Researcher: The target is a bacterial HicB-like antitoxin domain-containing protein, with this sequence: MQVTAVLSPAPEGGYTAYNPETGTTSQGESIEDALANLREAVELFLEEFPMKLDGAPIVTSFNIAA

The starting nanobody, numbered sequentially along its chain, is: QLQLVESGGGLVQAGGSLRLSCTASGFVLTLGWFRQGPGKEREFVASIIVGSGTTYYADSVKGRFTISRDNAKNTLYLQMNSLKSEDTAVYYCAASLIAGSTREEHFDYWGKGTRVTVSS

The two are predicted to dock like this:
Amino acid sequence: MQVTAVLSPAPEGGYTAYNPETGTTSQGESIEDALANLREAVELFLEEFPMKLDGAPIVTSFNIAA
Amino acid sequence: QLQLVESGGGLVQAGGSLRLSCTASGFVLTLGWFRQGPGKEREFVASIIVGSGTTYYADSVKGRFTISRDNAKNTLYLQMNSLKSEDTAVYYCAASLIAGSTREEHFDYWGKGTRVTVSS
């Protein structure tokens, strides 16, 4: 099953990865490591808290005052 | 709710070994050990990702300490070998909902600690 990963560079180096479907977060030294850790987090979460995924989230942007 | 209970602390001679245990109940993604020596700030020792078993270590303990987990017993271990006087500290079991965490601020659940004293 396919789920969403949102990657962000961490200020201290490396990356964090967030899955909006489950609300889980991971960290890794590389994008690949952060994704691998996120996959483990999502799988463990769904094993403990089964849920039905009702379609992909919509990701968008909007302006704020700066 | 989530409960973390450490055990296995005690007095040991320098060069000796000690094994700490922590029982954890509830859902977590990273388990870890931190320590606080006399008059010092709490510092990271080691962590393990629950699913993959990937481990992280502080440089000061690499090669001497081994973190592990028994999935069947939900028990986290820290095997401490070649102990030095600077390893004297209260050791805390901690848990995180961030997979792969090594930073104290990412750990939301803490045990009460177990004291390790290394005599020269």

Modeller: All structures and binding effects here are predictions from computer-generated interfaces, not measurements.

Researcher: What does E104A do in the binder's CDR3 loop?

Modeller: It is predicted to be neutral. Neither glutamate nor alanine makes a steady contact with the target, so this charge appears to matter little. The starting design remains the parent.

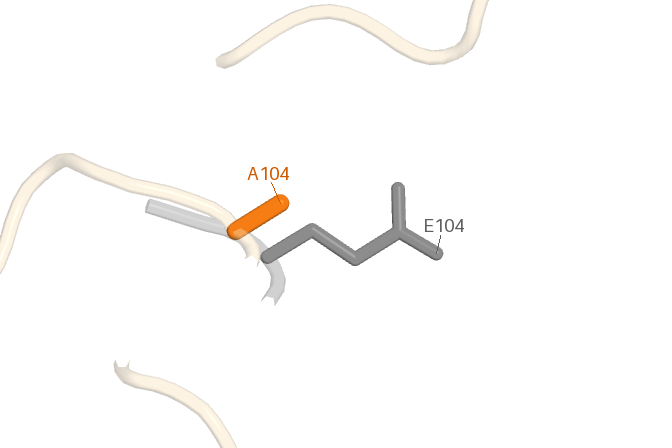
E104A, with the old side chain gray and the new one orange; target residues, blue in other close-ups, are too distant to be drawn. Each close-up shows one of several predicted models, with close polar atoms joined by dashes; a bond that most other predictions lack is treated as absent in the text.

Researcher: And G51S, in CDR2?

Modeller: That is expected to hurt. The binder's Gly51 only grazes Glu40 on the target's helix, and the serine mutant cannot be placed reliably. The loop may need glycine's small size or backbone freedom, so Gly51 stays.

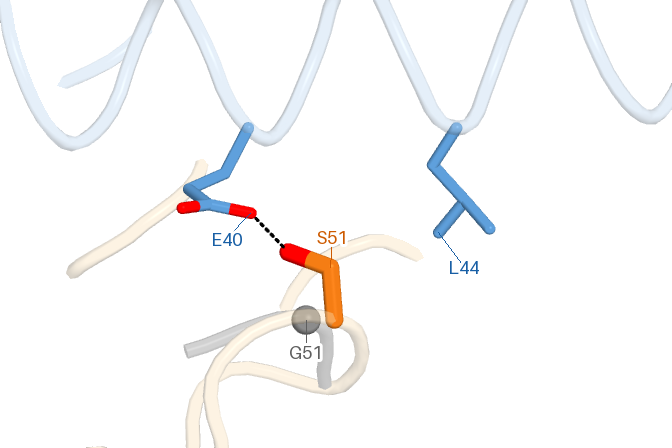
G51S beside target Glu40 and Leu44.

Researcher: What about L29F in CDR1 together with A99L in CDR3?

Modeller: The pair is predicted to be neutral and is not kept. Binder Leu29 rests on target Ala41, while phenylalanine also reaches Thr24 and Leu44. Binder residue 99 keeps its backbone hydrogen bonds to target Thr25 and Gln27, trading packing against Ser26 for Glu40 and Ala41. Elsewhere in the binder, Ile49 and Val50 lose their packing, and Ser52 switches from packing to hydrogen bonding with target Glu40. Gains and losses may cancel.

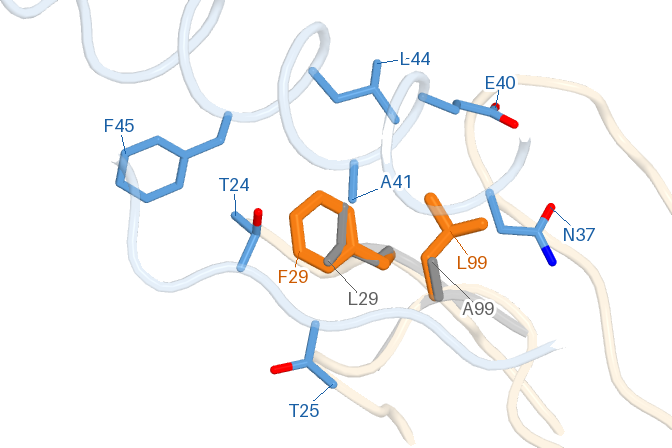
L29F and A99L with target residues including Thr24, Asn37, Ala41 and Leu44.

Researcher: How does the mutant with L29Q and G100Q fare?

Modeller: It is predicted to weaken binding and is dropped. In the parent, Leu29 covers target Ala41, and Gly100 brushes target Gln27 and Asn37. The mutant has no dependable pose. A polar group on a hydrophobic patch or crowding in CDR3 could be responsible.

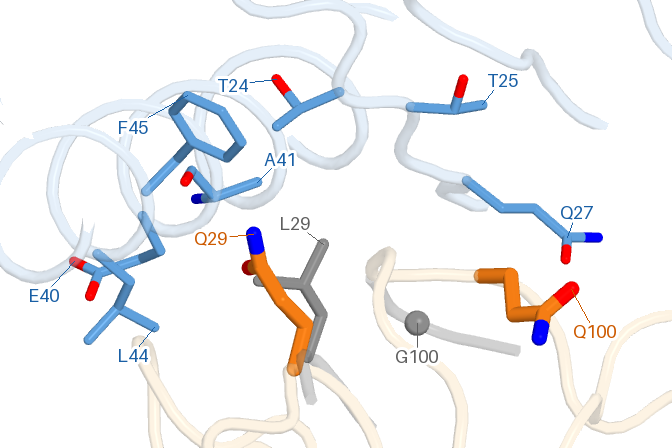
The L29Q and G100Q mutant laid onto the parent's pose, near target Gln27, Ala41 and Leu44.

Researcher: What happens with I49Q, in CDR2?

Modeller: It is predicted to strengthen binding greatly, and this mutant becomes the parent. Isoleucine simply lies against target Asn37, whereas glutamine hydrogen bonds to both Asn37 and Glu40. The binder's Ser52 and the backbone of Gly51 also gain hydrogen bonds to Glu40. An amide can both donate and accept such bonds, which probably suits this polar stretch of helix.

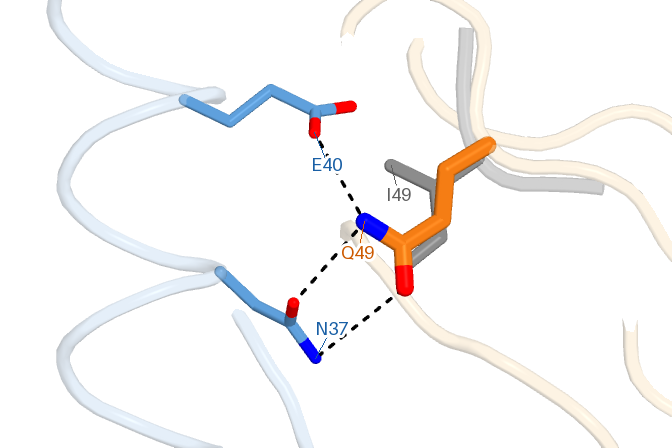
I49Q with target Asn37 and Glu40.

Researcher: And E105S with H106Q, in CDR3?

Modeller: Together they are expected to help, and both are carried forward. Binder Glu105 sits near target Glu12, so serine, which makes no steady contact, plausibly relieves repulsion between negative charges. Binder His106 skims target Glu12 and Gln27, and glutamine skims only Gln27. Neither edit is tested alone, so the credit cannot be divided.

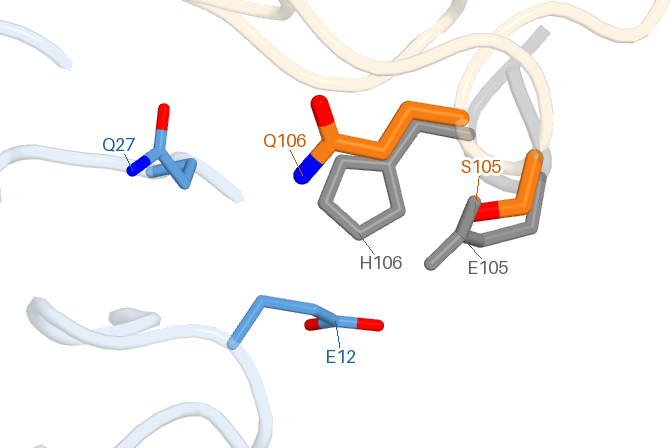
E105S and H106Q with target Glu12 and Gln27.

Researcher: What do G51H and I98T do together?

Modeller: They are predicted to be strongly deleterious, and the parent stands. Its Gly51 backbone bonds to target Glu40, while Ile98 in CDR3 lies on the target's strand at Thr25 and Ser26. The mutant's placement is uncertain. Harm from replacing glycine would agree with G51S, but threonine's smaller hydrophobic surface may also contribute.

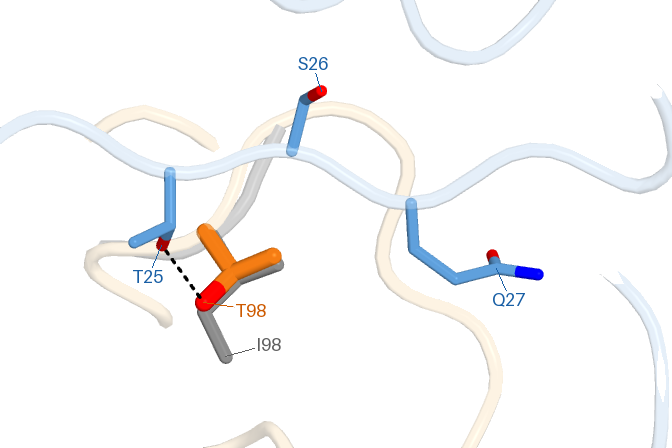
I98T with target Thr25, Ser26 and Gln27.

Researcher: What about V50F, in CDR2?

Modeller: This is expected to hurt badly, so valine stays. Both side chains make only glancing contact with target Glu40 and Leu44, and the contacts do not explain the loss.

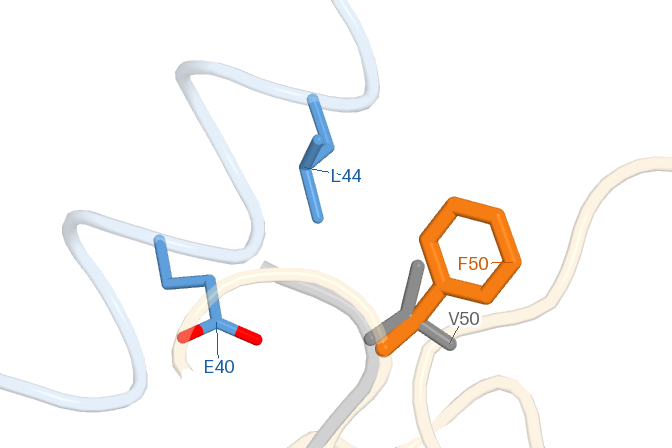
V50F beside target Glu40 and Leu44.

Researcher: And F27V in CDR1, combined with I98T?

Modeller: Binding is predicted to weaken sharply, and neither edit is kept. The binder's Phe27 ring nestles against target Leu44, Phe45, Glu48 and Phe49, a largely hydrophobic patch that valine is probably too short to cover. However, the mutant lacks a trustworthy pose, and I98T could also disturb packing on the target's strand.

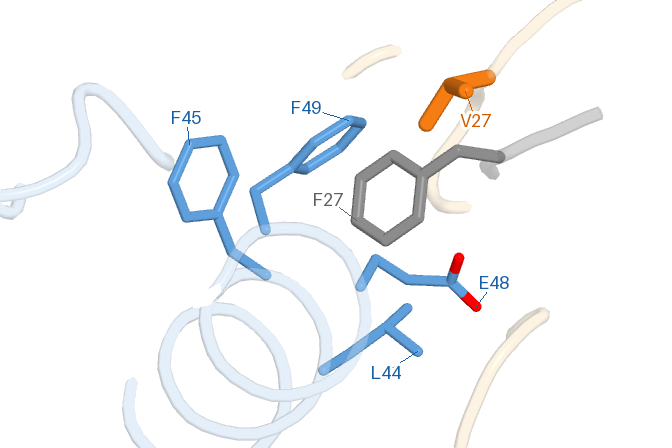
F27V with target Leu44, Phe45, Glu48 and Phe49.

Researcher: How does L29Y with A99L come out?

Modeller: It is predicted to be highly deleterious and is discarded. The parent's Leu29 now contacts target Ala41 and Leu44, and its Ala99 bonds to the target's strand. No reliable arrangement emerges for the mutant. The similar pair with phenylalanine is neutral, which could implicate tyrosine's hydroxyl, but that comparison uses an earlier parent without the Gln49 hydrogen bonds.

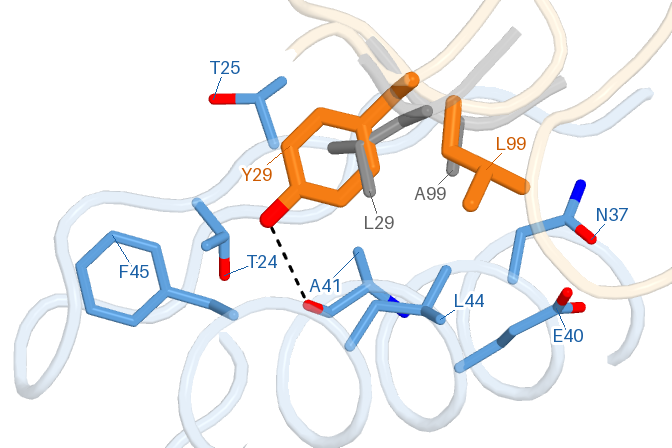
L29Y and A99L with target residues including Thr25, Asn37, Ala41 and Leu44.

Researcher: What about A99N with E104L?

Modeller: This mutant is predicted to be beneficial and becomes the parent. Binder Asn99 keeps the backbone bonds to target Thr25 and Gln27 and the packing against Ser26, adding hydrogen bonds to Glu40 and the backbone of Asn37. It thus engages strand and helix at once. Binder Gln106 also gains packing and a hydrogen bond with target Gln27. Residue 104 of the binder still has no steady contact, so the contacts point toward asparagine, though its effect is not isolated.

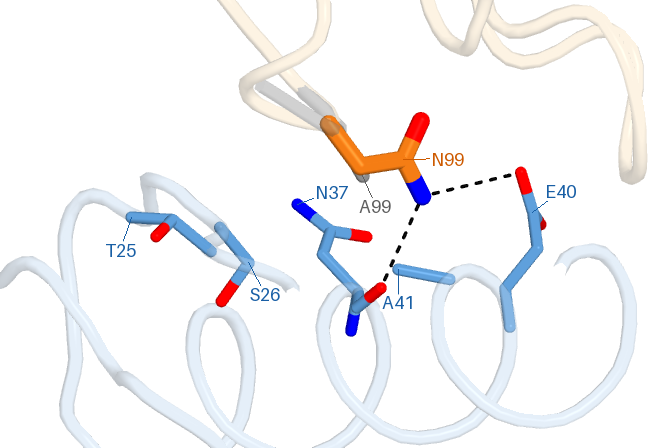
A99N with target Thr25, Ser26, Asn37, Glu40 and Ala41.

Researcher: What does Q49S do?

Modeller: It is expected to hurt severely, so glutamine stays. The hydrogen bonds from binder Gln49 to target Asn37 and Glu40 disappear, leaving serine in faint contact with Glu40. Polarity alone seems insufficient without the length to reach those partners.

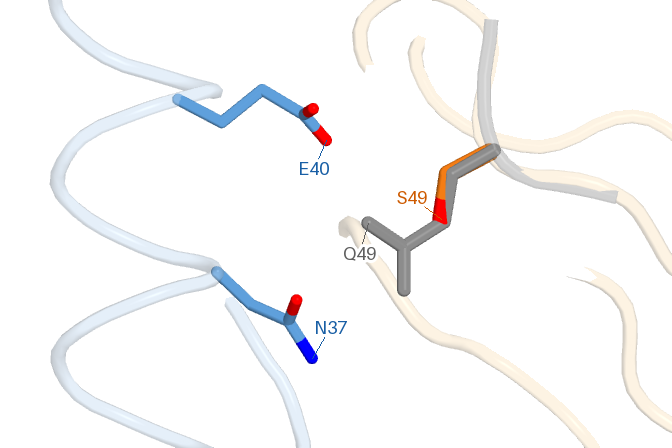
Q49S with target Asn37 and Glu40.

Researcher: And F27I?

Modeller: That is predicted to weaken binding greatly and is not kept. Isoleucine retains packing with target Glu48 but loses Leu44, Phe45 and Phe49, and binder Leu29 also comes off Leu44. A new hydrogen bond from binder Tyr56 to target Asn37 apparently cannot compensate. The patch seems to prefer a broad ring to a branched aliphatic group.

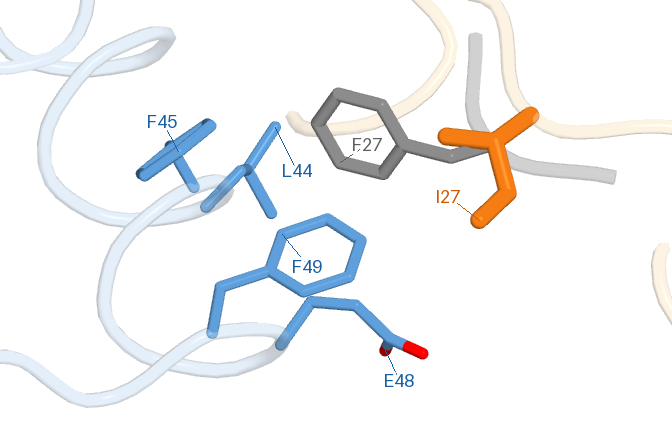
F27I with target Leu44, Phe45, Glu48 and Phe49.

Researcher: What happens with S52G, in CDR2?

Modeller: Predicted binding is essentially unchanged, and the parent keeps serine. Glycine loses the side-chain hydrogen bond to target Glu40 but preserves the backbone one. The hydroxyl looks dispensable, perhaps because Glu40 has other partners on the binder.

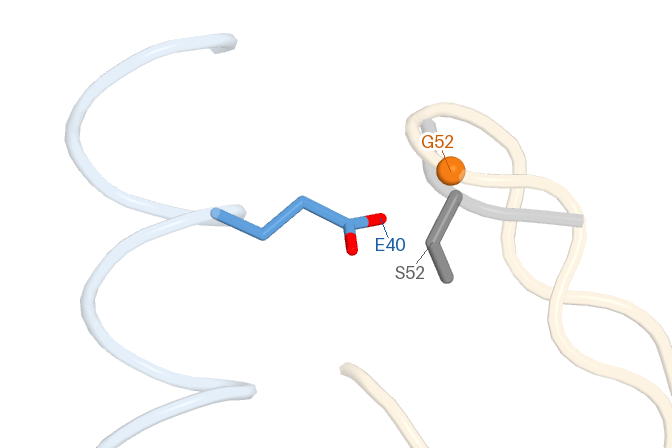
S52G beside target Glu40.

Researcher: How about R103S with Q106F, in CDR3?

Modeller: The pair is predicted to be strongly deleterious and is dropped. Binder Arg103 lies against target Glu12, forms salt bridges with Glu12 and Glu29, and hydrogen bonds to the Gly13 backbone. Serine merely brushes target Glu12 and Gln27. Binder Phe106 packs against target Thr16 and Gln27 but cannot make glutamine's hydrogen bond. Losing the positive charge beside these acidic loops is a likely cause, although either edit could contribute.

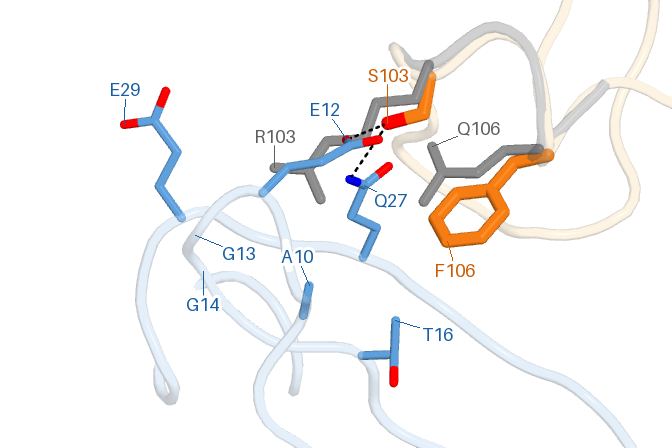
R103S and Q106F with target residues including Glu12, Gly13, Thr16, Gln27 and Glu29.

Researcher: What does Q49I do in this parent?

Modeller: Restoring the starting residue is expected to hurt greatly, so Gln49 remains. Isoleucine's side chain cannot hydrogen bond and only grazes target Asn37 and Glu40. The amide appears to stay important after the CDR3 edits.

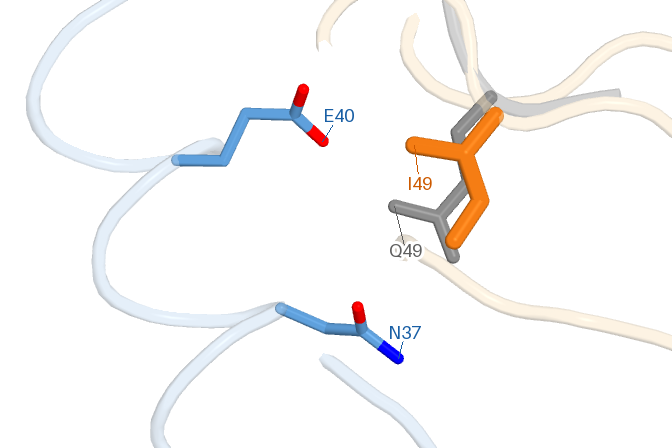
Q49I with target Asn37 and Glu40.

Researcher: And G51N together with N99D?

Modeller: They are predicted to weaken binding sharply and are rejected. The parent's Gly51 and Asn99 both hydrogen bond to target Glu40, and the mutant cannot be positioned with confidence. Aspartate would replace a hydrogen bond donor with a negative charge near that glutamate, while losing glycine may again strain the loop.

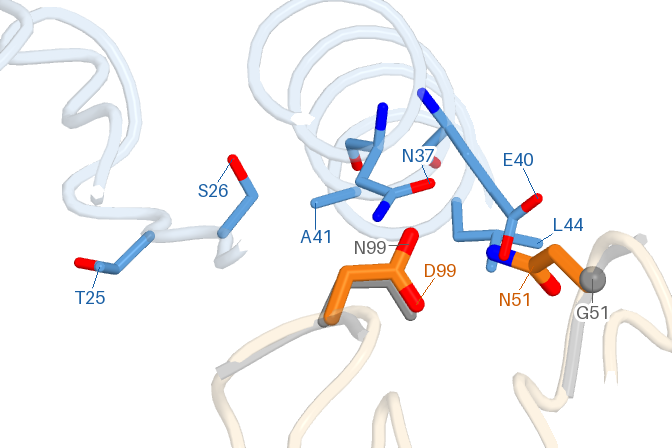
The G51N and N99D mutant laid onto the parent's pose, near target Thr25, Asn37 and Glu40.

Researcher: What about F27Y with Q49Y?

Modeller: This mutant is predicted to be highly deleterious, leaving the parent in place. Its pose is uncertain, so the cause is too. One edit adds a hydroxyl where binder Phe27 meets the hydrophobic patch. The other puts a bulky ring where binder Gln49 bonds to target Asn37 and Glu40.

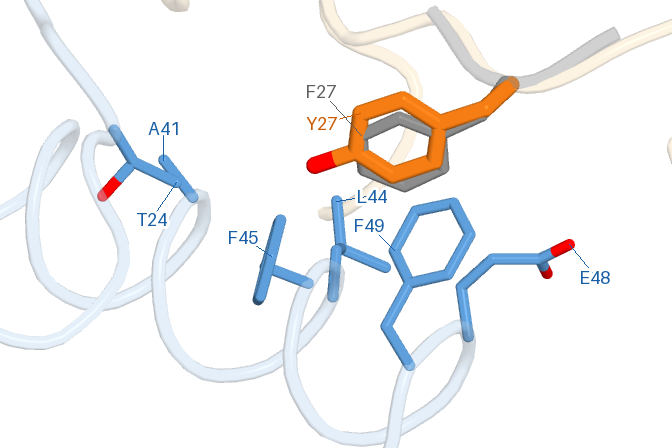
F27Y with target residues including Leu44, Phe45, Glu48 and Phe49.

Researcher: And L29I with S52G?

Modeller: The pair is expected to hurt and is not kept. Binder Ile29 holds target Ala41 but loses Leu44, which binder Val50 now contacts. The binder also loses Ser52's side-chain bond to target Glu40 and Gln106's hold on target Gln27. Because S52G alone is neutral, isoleucine's different branching is the likelier cause.

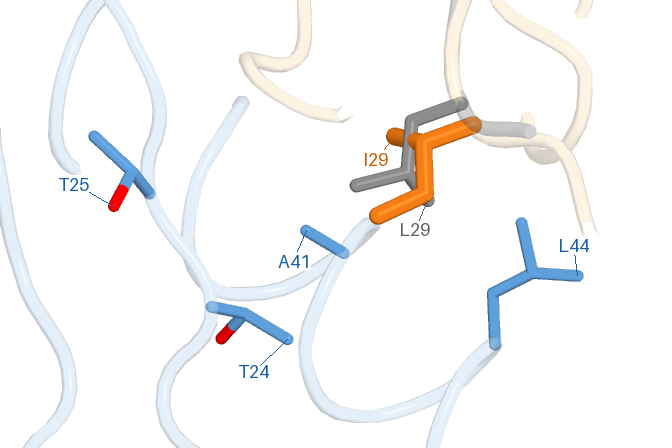
L29I with target Thr24, Thr25, Ala41 and Leu44.

Researcher: Which design is best overall?

Modeller: The one carrying I49Q, A99N, E104L, E105S and H106Q. It is predicted to bind far more strongly than the start, with moderate confidence in its modelled interface. Its sequence is: QLQLVESGGGLVQAGGSLRLSCTASGFVLTLGWFRQGPGKEREFVASIQVGSGTTYYADSVKGRFTISRDNAKNTLYLQMNSLKSEDTAVYYCAASLINGSTRLSQFDYWGKGTRVTVSS

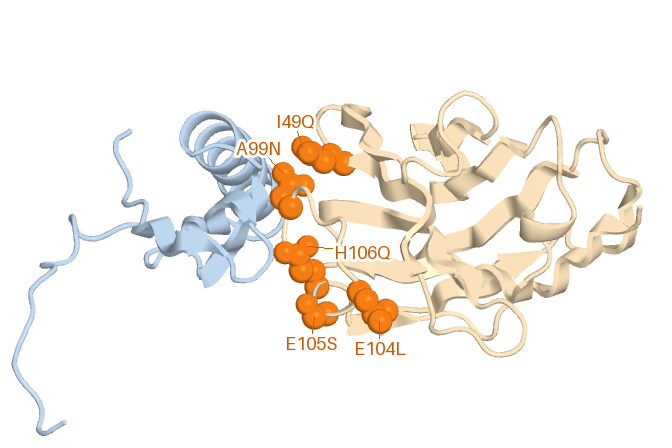
The final complex, with the target pale blue, the binder pale orange and side chains that differ from the start as orange spheres.

Researcher: What does this target want from a binder?

Modeller: The predictions favor matching each part of its helix. The hydrophobic part suits binder Phe27, against target Leu44, Phe45 and Phe49, and binder Leu29, against target Ala41 and Leu44. The polar part, target Asn37 and Glu40, suits amides: binder Gln49, the best-supported gain, and probably Asn99, with Gly51 supplying a backbone bond.

Along the target's strand from Thr25 to Gln27, they favor backbone pairing through binder residue 99, hydrophobic packing from Ile98 and a hydrogen bond from Gln106. Near target Glu12 and Glu29, they favor the binder's positive Arg103 and no acid at 105. These CDR3 preferences rest on paired edits.

Binder positions 52 and 104 look tolerant. The predictions argue against replacing Gly51, putting phenylalanine at 50, using a short or hydrophobic side chain at 49, or putting a beta-branched residue at 27 and probably 29.